Interviewer: The site on this IrrE N-terminal-like domain-containing protein from Actinomycetes mixes nonpolar side chains with charged ones and exposed backbone. How does a binder cover the greasy parts without burying polar groups that have no partner?

The target sequence is: MNKAELGRLADEVRAELGLTTRQPFDPDRWSDEWGVKILSLAQATDDKATLRRLTVEAPELWSAALVKDQTGHFIIYNHAHSEARILSDLAHEIGHLIAEHRLDVAWMDASGKKCGASPSHEREAAELGGALLVPAGEAKTHAIYGRPADTLASRYKVSEEMASWRMKVSGGPKIRERWLARQAGSSLRRGAR

The starting minibinder, 85 residues long, is: MKIDGDEVLMVIPLNLDGRRIIVVFFLDEDGEPFANAYYAEDPDVDPYDEDDLRRLIEENEDLDVRELSLPFPFDPELAREVLFG

Computed backbone of the complex, before any changes:
Amino acid sequence: MNKAELGRLADEVRAELGLTTRQPFDPDRWSDEWGVKILSLAQATDDKATLRRLTVEAPELWSAALVKDQTGHFIIYNHAHSEARILSDLAHEIGHLIAEHRLDVAWMDASGKKCGASPSHEREAAELGGALLVPAGEAKTHAIYGRPADTLASRYKVSEEMASWRMKVSGGPKIRERWLARQAGSSLRRGAR
Amino acid sequence: MKIDGDEVLMVIPLNLDGRRIIVVFFLDEDGEPFANAYYAEDPDVDPYDEDDLRRLIEENEDLDVRELSLPFPFDPELAREVLFG
Repeated sequence: MNKAELGRLADEVRAELGLTTRQPFDPDRWSDEWGVKILSLAQATDDKATLRRLTVEAPELWSAALVKDQTGHFIIYNHAHSEARILSDLAHEIGHLIAEHRLDVAWMDASGKKCGASPSHEREAAELGGALLVPAGEAKTHAIYGRPADTLASRYKVSEEMASWRMKVSGGPKIRERWLARQAGSSLRRGAR
Repeated sequence: MKIDGDEVLMVIPLNLDGRRIIVVFFLDEDGEPFANAYYAEDPDVDPYDEDDLRRLIEENEDLDVRELSLPFPFDPELAREVLFG
């Protein structure tokens, strides 16, 4: 699917949840509607060795996992991470489920490159997850008018990094750049007269 | 530890709606990581015990799982030391 199609799919999911384009995405509301349970590691295991290892000693080893059993899907996130990181991780996993991607093993190498997963599936999940959190149309409009990322982040309850990324990939900065260039040219022409 | 040529990197015991599930991360013979999950209905199965884990994996059908992102260089010897040390 192209970026526009993914943005429309995310808008459809948000609408099915009863969200306006201005409301933040709530993973718990999605969980209730889709019947996919979202659990912290502490909710998903009583094993003290696992909790110590993944939340204290090496929290970077577990961001989120999607487990499918006979009754359905579970998303399990690491509650030791920041709220912003958790939201981003959940949206990404939700993106895979909405796009109906086959579940694949993935890891991060030393350079920060994600390995093992389908690159096209990862791009789709990232775009869908991002568009669920910050609607593509709203990010684009915000970027066209040159508004700061922190106001978008506050509205959708996401990090400034997430909001900035959504604006950057929206196409709005390119539109604003062209608009400013035309205004500079118009001003120059008027000044010449 | 190896099971059918696949090296066990990590076990993560879960309890999902009262069902005991053991997630196992493997490194295959080509050095590629993968993961499976297994029901462990017998509460006496110790996923940290090699004989118990081998029996669990060999006698049960695996479940679908999307593996964790590993943010450091994938070095099996270092990973074993960090994860199972």

Designer: It has to match both shape and chemistry, position by position. Every structure and binding outcome here comes from computation, and none from experiment. Each mutant is compared with the parent sequence, meaning the best design up to that point.

Interviewer: The first mutant combines L14N and F72L. Binder Leu14, in the first strand, rests against target Ala44, while binder Phe72 sits in a loop with no consistent partner. What happens?

Designer: The pair is strongly disfavored by the calculation, which finds no reliable bound arrangement. A polar amide may be a poor replacement for leucine beside an alanine methyl group, but this mutant alone cannot separate the two changes.

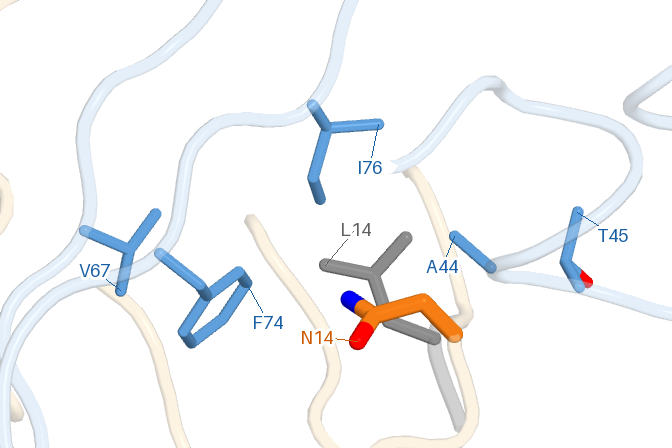
The L14N change near target Ala44, Val67 and Ile76, with the old side chain gray, the new one orange and target residues blue. The close-ups each come from a single predicted structure, whose polar contacts are dashed; some don't hold up in repeat predictions, and the text doesn't count them.

Interviewer: What about L14M with L16V? Binder Leu16 shares target Ala44 with Leu14 and also reaches target Val67 and Phe74.

Designer: Predicted binding is reduced, and again the binder cannot be placed with confidence. Both replacements are nonpolar, so shape may matter here: methionine is more flexible than leucine, and valine is shorter. Either could be responsible, and neither is kept.

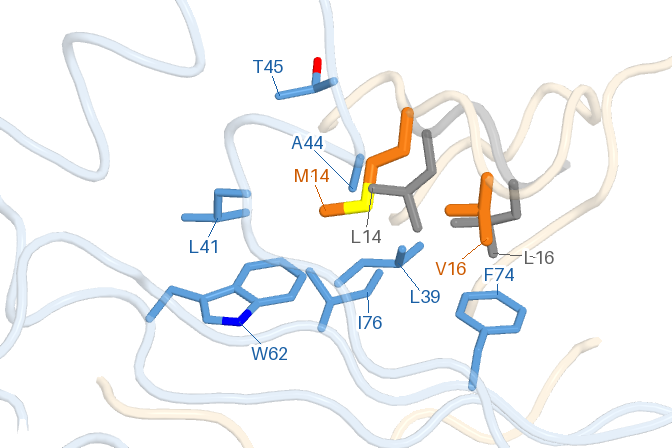
The L14M and L16V changes near target Ala44, Phe74 and Ile76.

Interviewer: Binder Arg19, in the second strand, forms a salt bridge with target Asp69 and a hydrogen bond with Thr71. How does R19Q fare?

Designer: It is predicted to be tolerated, with no real gain, so the parent sequence stays. The shorter, neutral glutamine holds neither partner. The binder shifts, however, bringing its Leu78 against target Glu60 and Leu61, which may offset the loss.

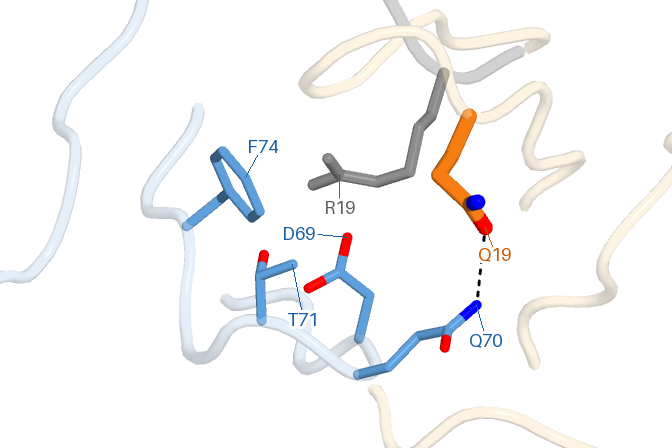
The R19Q change beside target Asp69, Gln70 and Thr71.

Interviewer: Binder Asp64, a loop residue, makes a backbone hydrogen bond with target Lys68 and lies against both that lysine and Leu103. What does D64L do?

Designer: That change is predicted to be severely damaging, and no dependable complex emerges. Leucine has the same backbone groups, so the cause presumably lies in the side chain. Aspartate may support the loop's shape or suit the nearby positive charge.

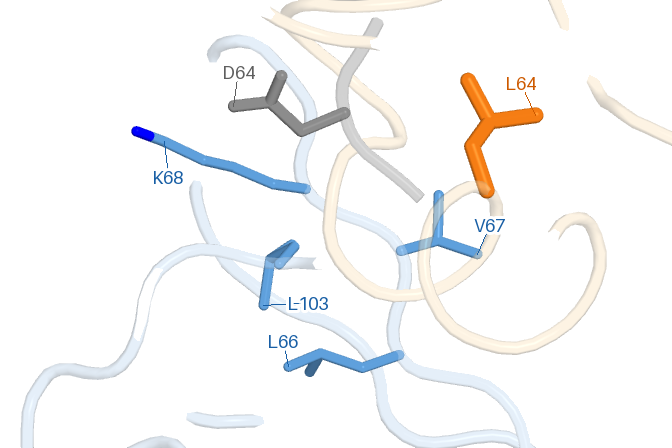
The D64L change, laid onto the earlier design's pose, near target Lys68 and Leu103.

Interviewer: And F72L alone, at the binder loop position that lacks a regular contact?

Designer: Predicted binding is essentially unchanged, and the change is not carried forward. Leu72 grazes target Ala64, Ala106, Trp107 and Met108, while the binder moves and trades some contacts for others. This points to L14N as the likely source of the damage in the first mutant.

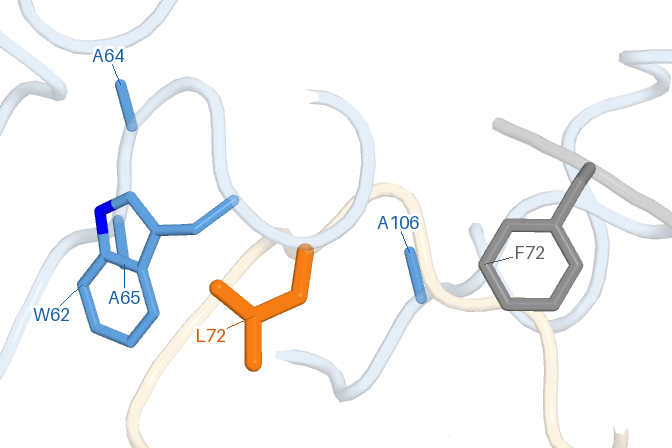
The F72L change, with the old binder laid onto the new pose, near target Trp62, Ala64 and Ala106.

Interviewer: L14Y puts an aromatic ring where binder Leu14 meets target Ala44. What is the result?

Designer: Predicted binding is sharply reduced, with no trustworthy placement of the binder. My inference is that tyrosine's rigid ring and hydroxyl fit poorly in a space that suits leucine.

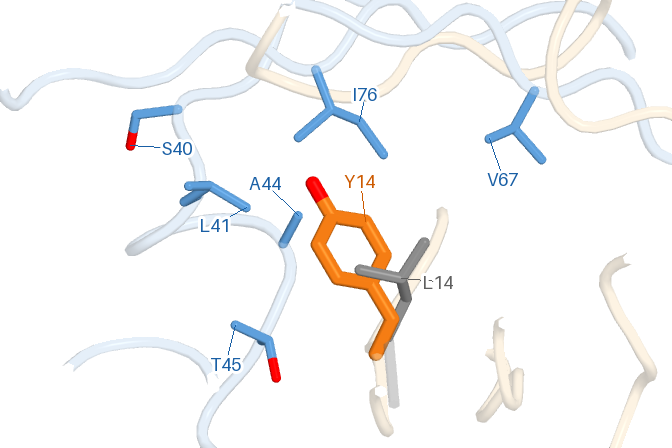
The L14Y change, laid onto the earlier design's pose, near target Leu41, Ala44 and Ile76.

Interviewer: Binder Pro33, in the third strand, has no lasting contact with the target. What comes of P33I?

Designer: The calculation is indifferent to it, so proline stays. Isoleucine finds no partner either, and although the binder shifts, this side chain seems to matter little to the interface.

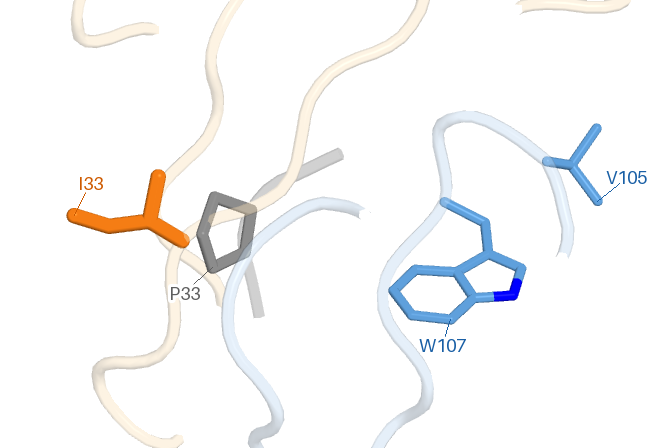
The P33I change with target Val105 and Trp107.

Interviewer: Its neighbor Glu32 is similarly unengaged. What about E32F?

Designer: It is predicted to be tolerated, but brings no advantage and is not kept. The ring only brushes target Lys114, and binder Ile12 loses its contact with target Trp62. Extra nonpolar surface probably offers little unless something buries it.

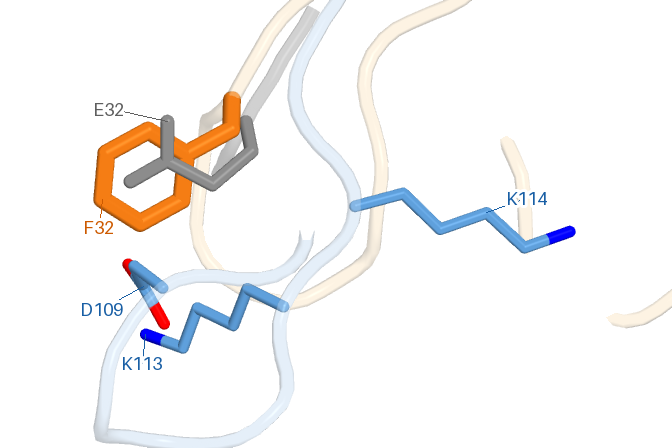
The E32F change, with the old binder laid onto the new pose, near target Lys113 and Lys114.

Interviewer: In the second helix, binder Leu83 lies against target Arg53 and Leu61. How does L83F compare?

Designer: It is strongly favored by the calculation, and this mutant becomes the parent sequence. Phe83 sits against target Arg53 and Leu54. As the binder resettles, its Tyr48 gains a hydrogen bond to Arg53, and its Leu78 meets target Ala58 and Glu60. A broad, flat ring plausibly covers the long arginine side chain and the adjacent leucine better than Leu83 can.

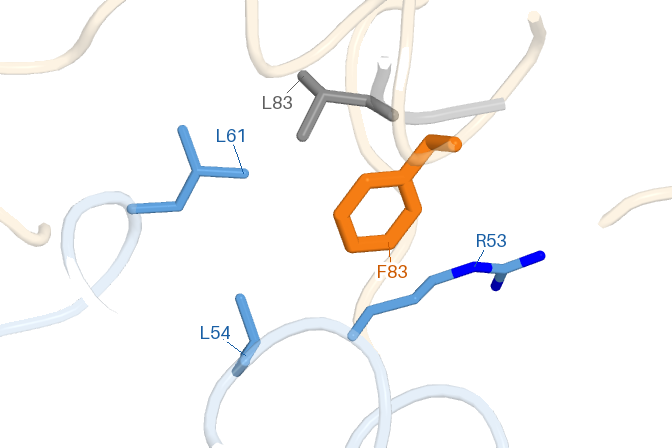
The L83F change beside target Arg53, Leu54 and Leu61.

Interviewer: In this parent sequence, binder Leu14 contacts target Ala44 and Ile76, while binder Phe72 skims Ser63, Ala64 and Ala106. What do L14H and F72N do together?

Designer: Predicted binding is reduced, so both are dropped. In a shifted complex, His14 keeps Ile76 but loses Ala44, and Asn72 has no stable partner. Poorer nonpolar packing is a reasonable explanation, though the cost cannot be assigned to one change.

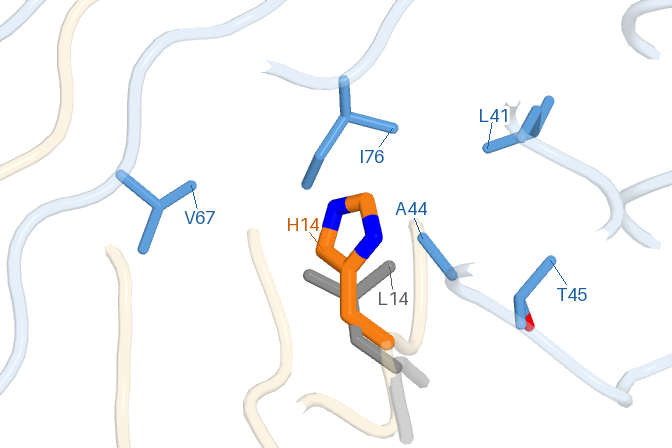
The L14H change near target Ala44, Val67 and Ile76.

Interviewer: And L14S alone, replacing that same leucine against target Ala44 and Ile76?

Designer: The calculation disfavors it. Serine makes only glancing contact with target Ala44, Thr45 and Ile76, and the binder moves. Taken together, the mutants at this position suggest a need for both leucine's shape and its nonpolar character.

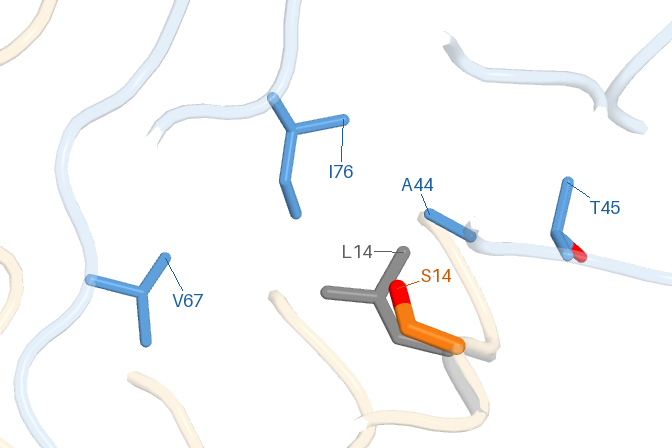
The L14S change near target Ala44, Thr45 and Ile76.

Interviewer: Next is F25Y with L70S. Binder Phe25, in the second strand, has no persistent contact in the current parent sequence, while binder Leu70, in a loop, leans on target Trp62. What follows?

Designer: The pair is predicted to be advantageous, and both changes join Phe83 in the parent sequence. The binder repositions, with Tyr25 touching Trp62 and hydrogen bonding to it, and Ser70 just reaching target Ser63. Binder Arg66 also gains a salt bridge to target Glu100. Tyrosine may take over the tryptophan as the smaller serine makes room, but neither change can be credited alone.

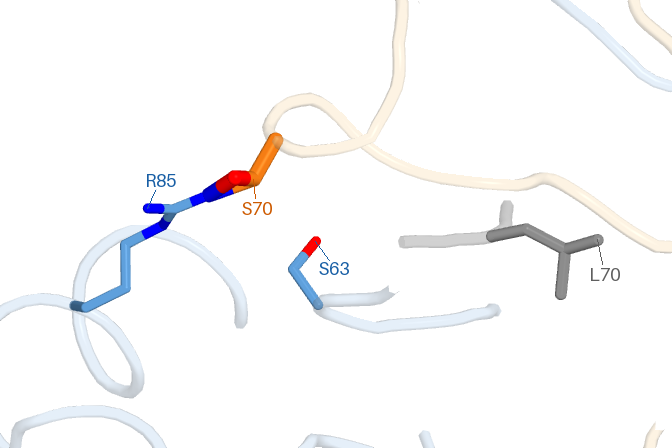
The L70S change, with the old binder laid onto the new pose, near target Ser63 and Arg85.

Interviewer: Binder Glu67, in the fourth strand, lightly touches target Ala64, Ala65, Glu93 and Cys115. What is the effect of E67V?

Designer: Predicted binding is improved, and Val67 is carried forward. The valine itself only grazes target Leu66, Val67 and Cys115, but the strand realigns: binder Arg66 now pairs its backbone with target Lys68, and binder Leu68 with target Leu66. Binder Leu16 gives up some packing in exchange. Valine's preference for strands may encourage this pairing, and removing a negative charge near Glu93 may also help.

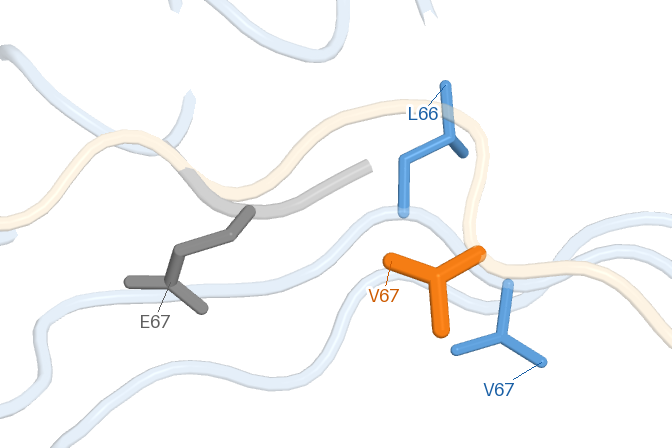
The E67V change, with the old binder laid onto the new pose, beside target Leu66 and Val67.

Interviewer: Binder Phe34, in the third strand, now rests on target Lys114. Binder Ser70 hydrogen bonds to the backbone of target Ala64 and contacts Ala65. What about F34M with S70A?

Designer: This mutant is disfavored by the calculation and set aside. Met34 has only a faint contact with target Val105, as Ala70 does with Ser63. Binder Pro71 loses its backbone hydrogen bond to Ser63, and binder Phe72 leaves target Trp62. The serine hydroxyl may hold this loop in place, though losing the ring against Lys114 could matter too.

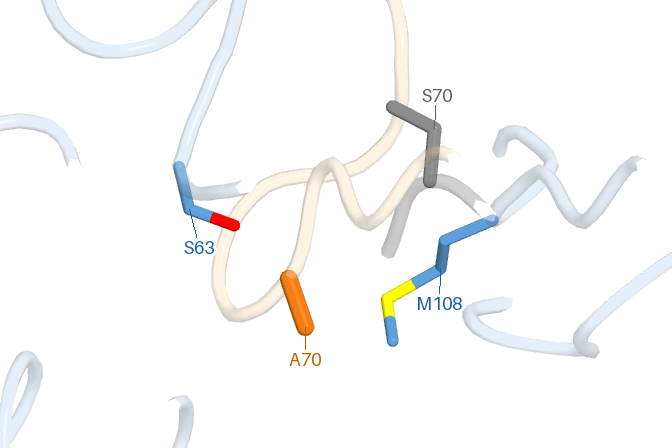
The S70A change, with the old binder laid onto the new pose, near target Ser63 and Met108.

Interviewer: Binder Leu68 pairs with the backbone of target Leu66 and nestles against that residue, Lys68 and Trp107. How does L68W turn out?

Designer: It is predicted to be damaging, so leucine stays. Trp68 lies against target Ala106 and Lys114, and its backbone bonds to Ser63 and Ala64 instead. Binder Arg66 and Ser69 lose their backbone pairing with target Lys68 and Leu66. The bulky indole seems to push the strand into a less favorable alignment.

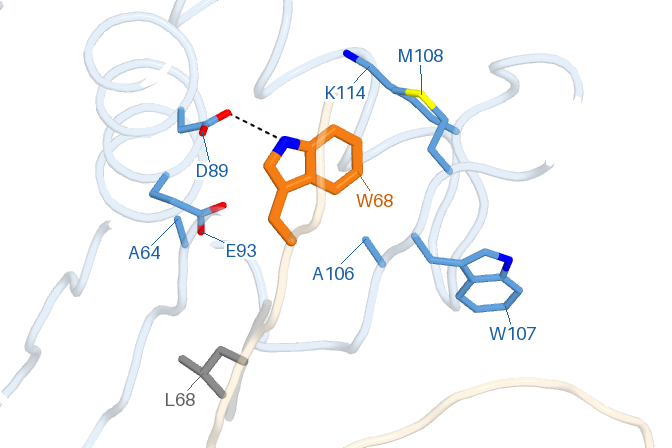
The L68W change, with the old binder laid onto the new pose, near target Ala64, Ala106, Trp107 and Lys114.

Interviewer: Which design ranks highest overall?

Designer: The one carrying F25Y, E67V, L70S and L83F, whose predicted binding is greatly improved over the start and whose interface is modelled with confidence.

Its sequence is: MKIDGDEVLMVIPLNLDGRRIIVVYFLDEDGEPFANAYYAEDPDVDPYDEDDLRRLIEENEDLDVRVLSSPFPFDPELAREVFFG

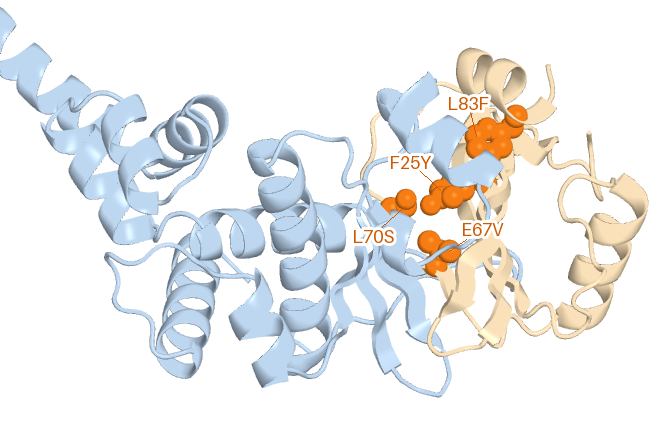
The whole final complex, with the target pale blue, the binder pale orange and the side chains that differ from the start as orange spheres.

Interviewer: So what does this target want from a binder?

Designer: The predictions favor a binder strand whose backbone pairs with target Leu66 and Lys68, with valine at binder position 67 and leucine at 68. They favor an aromatic ring at 83 against target Arg53 and Leu54, and leucine at 14 against target Ala44. They also prefer binder Tyr25 and Ser70 as a pair, whose hydroxyls can bond to target Trp62 and the Ala64 backbone.

They argue against polar or aromatic replacements for binder Leu14, leucine in place of Asp64, tryptophan at 68, and giving up Phe34 and Ser70 together. Binder positions 19, 32, 33 and 72 each accept a substitution in the starting design, though Phe72 contacts the target more closely in the final one. Overall, the calculation rewards well-fitted nonpolar side chains around a strand and loop that satisfy the target's exposed backbone.